User: A phenylalanine on one of the target's helices faces my 75-residue minibinder. The target is a gammaproteobacterial dinitrogenase iron-molybdenum cofactor protein, possibly a single domain.

Target: MNENIDCVAEHLPQGANLIVAFASLEGDMVDQHFGSAQGFFVYDVTADAATLIASKKFAREAKDGNEDKLKPKLQWLVGSDVVYCGSIGGSATRQLVSLGITPKKVTGGPDVDELIEELQTQLDGEPEFWLANVMKQKQKQTAGASRFDDADDEDWG

Starting binder: SAVLERNLAQFYRWLTEKAQIWVDDVKNGKSPDEAIQEFRELLPLLLARIDEHPAEFAAVAERALAKVEREIAQQ

This is the structural model for those sequences.
Amino acid sequence: MNENIDCVAEHLPQGANLIVAFASLEGDMVDQHFGSAQGFFVYDVTADAATLIASKKFAREAKDGNEDKLKPKLQWLVGSDVVYCGSIGGSATRQLVSLGITPKKVTGGPDVDELIEELQTQLDGEPEFWLANVMKQKQKQTAGASRFDDADDEDWG
Amino acid sequence: SAVLERNLAQFYRWLTEKAQIWVDDVKNGKSPDEAIQEFRELLPLLLARIDEHPAEFAAVAERALAKVEREIAQQ
């Protein structure tokens, strides 16, 4: 393996369950449009804990819809399950989904800590469809994570 | 089953809510045909993640697409 690509996947801890990125300038709130984001902060999130595992800064860019600026962000985010951002366009949304990353648009600059708490509540109880789907796909990707197979199958009918 | 019907309804709602991204793109100058095509291309990516009852989920996705096409046409 001679290629070394800096991305979230290289920072994943053993046994990580949900990898959540936040488009944030300082890591405190989600305040960045995805395509022009100057920073991302990435957490390993379980029902009981949230640990910062990676962060990356990107050069300031104009919000002009130029898709060439998306590639470095898309490449770096590989390994993430979810990315929260303040706004996002359709092209970026489709490309993230094709990489297995679910974008979540949130307005009003919500605190990262509050979003993590909302996720943890869902992980500890009955998640919404979008999160349940992410968790099921993550379980399949990790192979041998059969602890959820019977329960998850019943949830889909 | 009741679980399947609930999941199909939640999937429909999720798709139509997410489609607002493309409605907003059109309001901001993206061509309606391009926006519809991008949303259409998203659907197989999401459906590939559905292991059980794929025909039922595909039918729901087609209903969501038709709704989004109408909404975009109204822009």

How do they meet?

Expert: That phenylalanine, F129, lies against binder Q10, F11 and W14 in helix 1, while binder helix 2 covers target V97. All structures and binding effects here are computational judgments, not measurements. Each trial mutates the incumbent, the best design so far.

User: How would E52W change the binder's engagement with the target?

Expert: It greatly weakens predicted engagement. This loop glutamate has no stable target contact, and with tryptophan the binder cannot be placed reliably, so contacts offer no explanation.

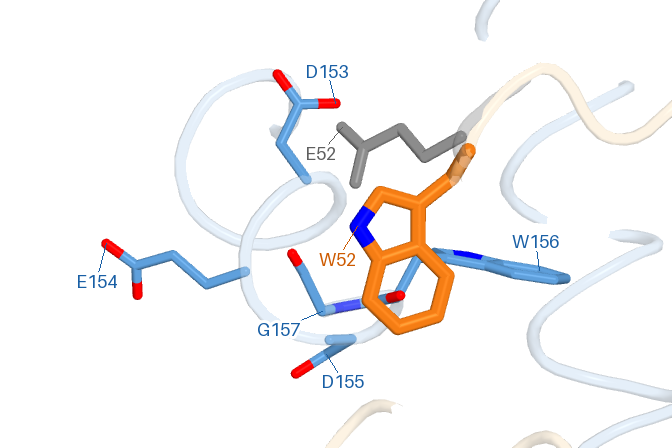
E52W overlaid on the earlier pose, with the old side chain gray, the new one orange and target D153 to G157 blue. In every panel, a dashed line is a polar contact in that particular model; the discussion ignores those that don't recur across predictions.

User: Does N7K weaken the interaction?

Expert: Yes, the predicted interaction weakens sharply. In helix 1, binder N7 only grazes target W156 and G157. The lysine variant has no dependable pose, leaving the cause unclear.

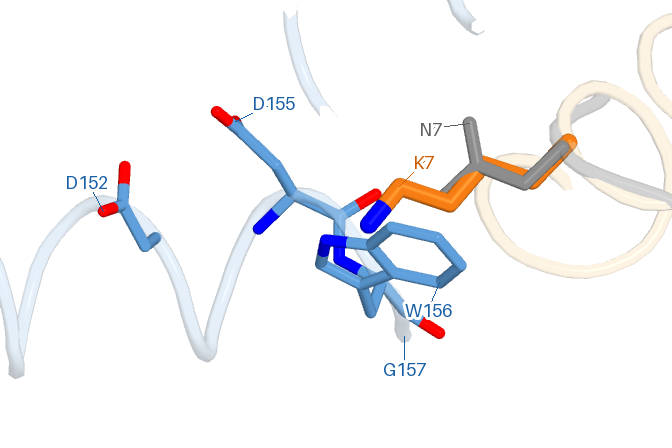
N7K overlaid on the earlier pose, near target D152, D155, W156 and G157.

User: True or false: R49K would cost the binder some binding.

Expert: True, much predicted binding is lost. Binder R49, in helix 2, rests against target N133 and Q137; with lysine, the binder's placement is uncertain. Both are positive, so arginine's reach or hydrogen bonding may matter.

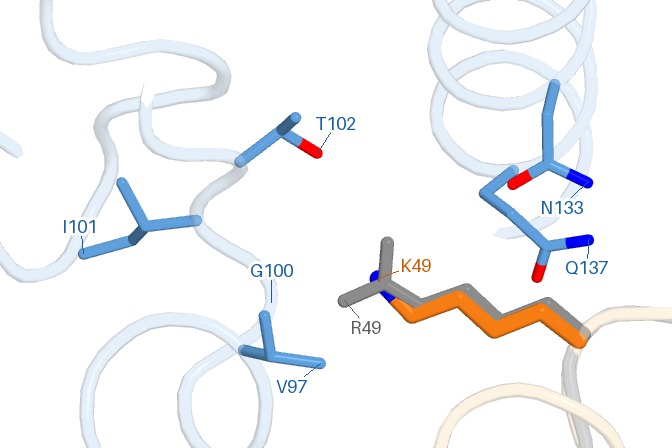
R49K overlaid on the earlier pose, near target V97, N133 and Q137.

User: Is A19G likely to make the binder stickier?

Expert: Yes, it is predicted to be stickier, and A19G joins the incumbent. Neither residue at this helix 1 position contacts the target consistently, so the gain is unexplained.

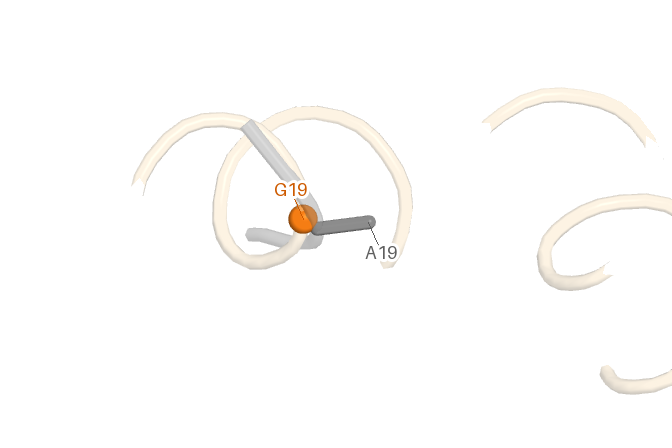
A19G, with no target residue close enough to draw.

User: Does Q10W represent an improvement in binding?

Expert: No, a predicted regression. In helix 1, binder Q10 hydrogen-bonds to the backbone of target F129. Tryptophan lies against target F129 and W130 but loses that bond, and other contacts go, including binder D24's salt bridge to target K105. Its bulk may shift the helix.

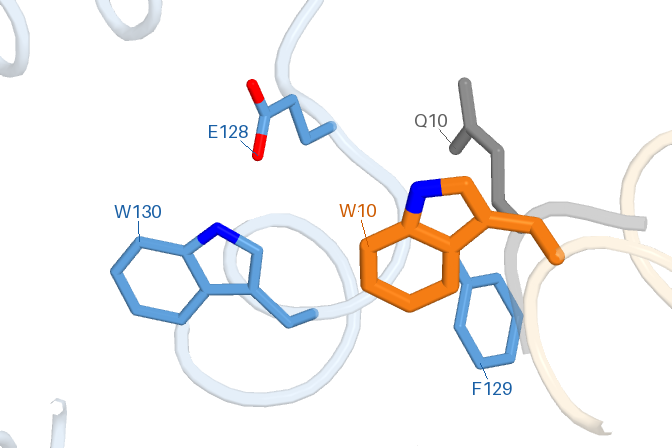
Q10W beside target E128, F129 and W130.

User: Does D51W favour binding or disfavour it?

Expert: The prediction disfavours it. The binder's loop aspartate forms salt bridges with target K136 and K140, whereas tryptophan merely leans on K140. These lysines probably prefer a negative partner.

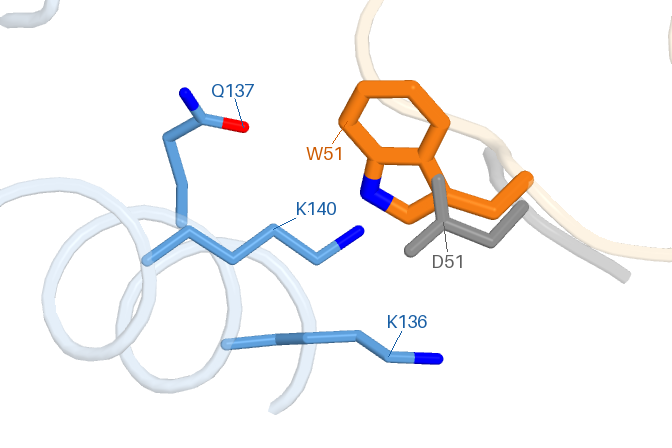
D51W beside target K136, Q137 and K140.

User: How would R49E change engagement?

Expert: It weakens modelled engagement. Like arginine, glutamate hydrogen-bonds to target N133 and touches Q137, adding a backbone bond there. However, packing against N133 goes, as does binder R6's salt bridge to target E126. Since lysine also fares poorly, arginine's shape seems to count beyond its charge.

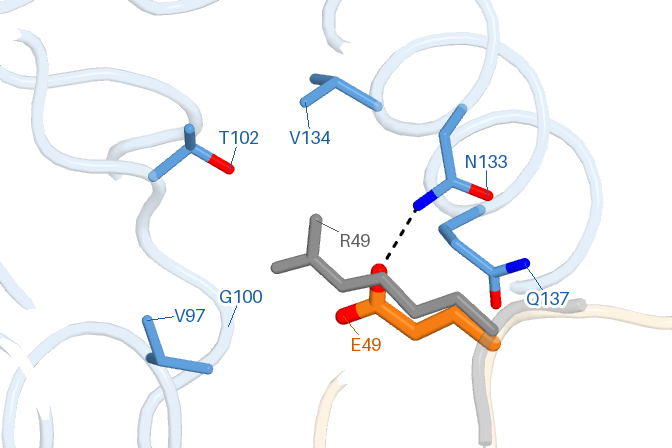
R49E among target V97, N133, V134 and Q137.

User: Does E38Y weaken the interaction?

Expert: Yes, severely in the prediction. In helix 2, binder E38 skims target G90, S91 and R94, while tyrosine skims only R94. Losing a negative charge near that arginine may hurt, but such faint contacts hardly explain so large a drop.

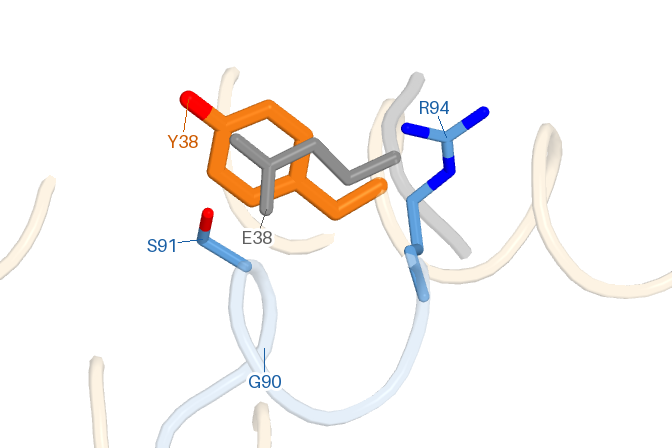
E38Y beside target G90, S91 and R94.

User: True or false: F11V would cost some binding.

Expert: True, and the computed loss is large. Valine keeps this helix 1 position touching target F129, but binder F57 loses F129 and binder L45 loses target V97. The aromatic ring may organize the surrounding packing.

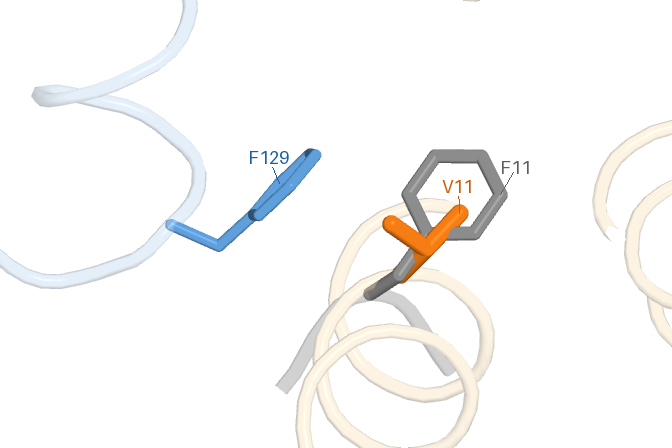
F11V beside target F129.

User: Is E5R likely to make the binder stickier?

Expert: Yes, it is expected to be stickier, so the incumbent becomes E5R+A19G. Neither side chain holds a target contact from this spot in helix 1. Binder R49 gains contact with target G100 and binder R6 loses its salt bridge, which does not clearly explain the benefit.

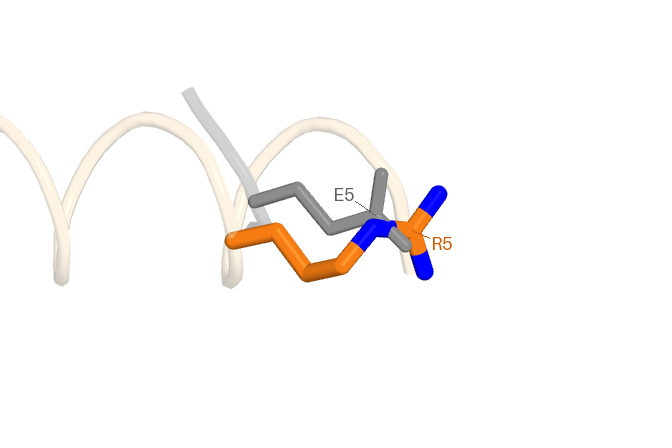
E5R, with no target residue within drawing range.

User: Does F57I improve binding?

Expert: No, it is a large predicted regression. From helix 3, binder F57 presses against target F129. Isoleucine meets target W156 instead, and binder N7 also loses F129. A greasy side chain alone appears insufficient here.

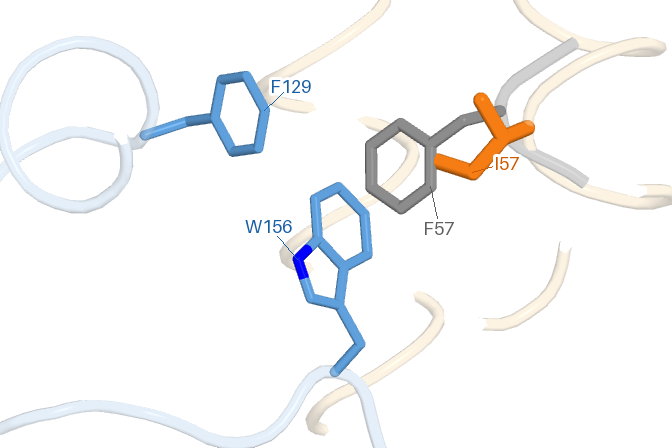
F57I with target F129 and W156.

User: Does F57D favour binding or disfavour it?

Expert: It strongly disfavours computed binding. Aspartate gives up the contact with target F129 and finds no lasting replacement, while binder Q10 loses its hydrogen bond to the F129 backbone. Together with isoleucine, this suggests a need for phenylalanine's reach and flat ring.

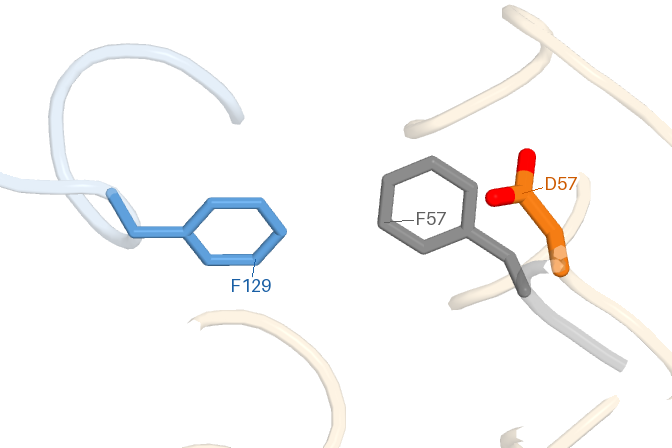
F57D with target F129.

User: How would K18Y change engagement?

Expert: It greatly strengthens predicted engagement, and K18Y enters the incumbent. In helix 1, binder K18 hydrogen-bonds to the backbone of target P103. Tyrosine keeps that bond and adds packing against target T93 and P103, while binder W14 gains target F129 and N133. The ring plausibly fills space that flexible lysine leaves open, while still offering a polar tip.

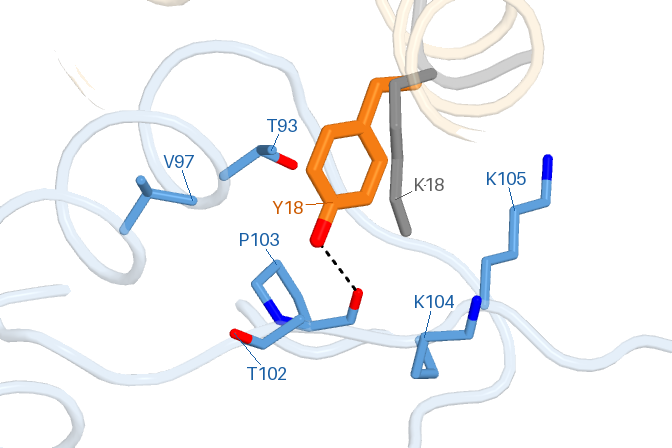
K18Y among target T93, V97 and T102 to K105.

User: Does E41D weaken the interaction?

Expert: No, the predicted interaction is essentially unaffected, and the incumbent stays. In helix 2, binder E41 brushes target R94, whereas aspartate forms a salt bridge with it. Competition from water may leave that pairing worth little.

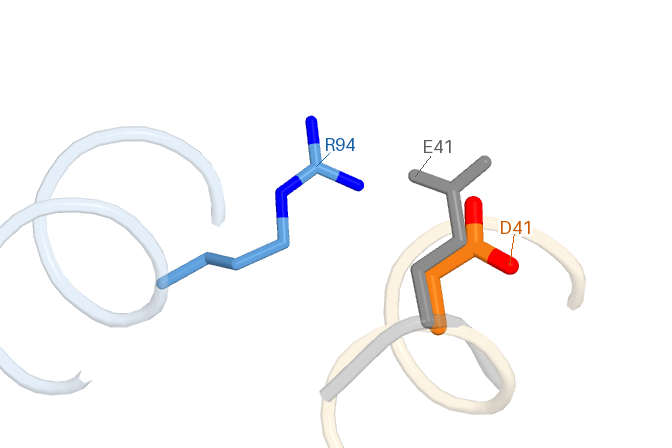
E41D beside target R94.

User: True or false: N7Q would cost some binding.

Expert: False; predicted binding is about the same, so the incumbent keeps N7. Both amides sit against target F129, and the extra length apparently adds little.

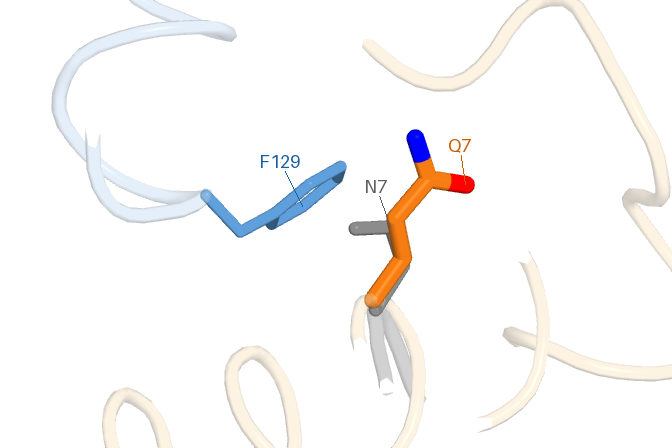
N7Q beside target F129.

User: Is F11G likely to make the binder stickier?

Expert: No, it is predicted to be less sticky. Glycine scarcely reaches target F129, where phenylalanine packs, and binder R49 loses backbone hydrogen bonds to target N133 and Q137. Again the ring seems valuable. The drop is milder than with valine, but the incumbents differ, so the two cannot be compared directly.

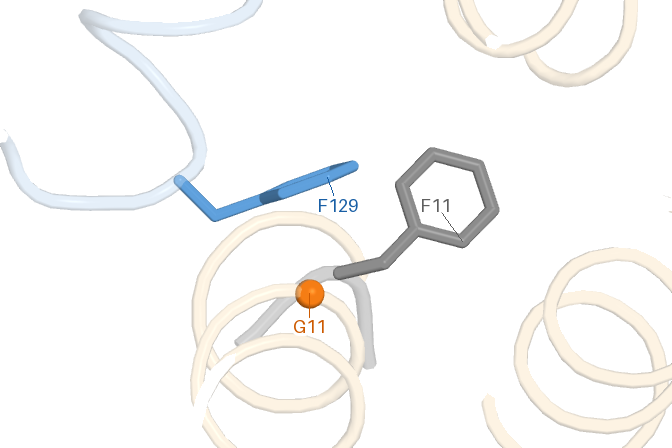
F11G beside target F129.

User: Which design comes out best overall?

Expert: E5R+K18Y+A19G, which has a confidently modelled interface and far better predicted binding than the start.

Its sequence: SAVLRRNLAQFYRWLTEYGQIWVDDVKNGKSPDEAIQEFRELLPLLLARIDEHPAEFAAVAERALAKVEREIAQQ

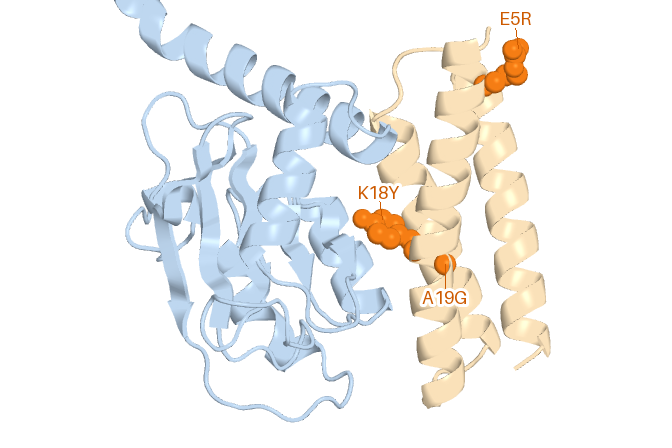
The final complex, with the target pale blue, the binder pale orange and the E5R+K18Y+A19G positions as orange spheres.

User: What does this target want from a binder?

Expert: The predictions favour aromatic rings around target F129, especially binder F11 and F57, with Q10 bonding to the target backbone. They favour tyrosine at binder position 18, combining packing and a hydrogen bond at target P103; arginine at 49, against target N133 and Q137; and an acid at 51, facing target K136 and K140.

Binder W14, I21, W22, L42, L45 and L46 supply further modelled hydrophobic contacts, though no mutation tests them. Binder R5 and G19 help without evident contact.

The predictions argue against shrinking either phenylalanine, swapping R49 for lysine or glutamate, putting lysine at 7, or introducing bulky aromatics at 10, 38, 51 or 52.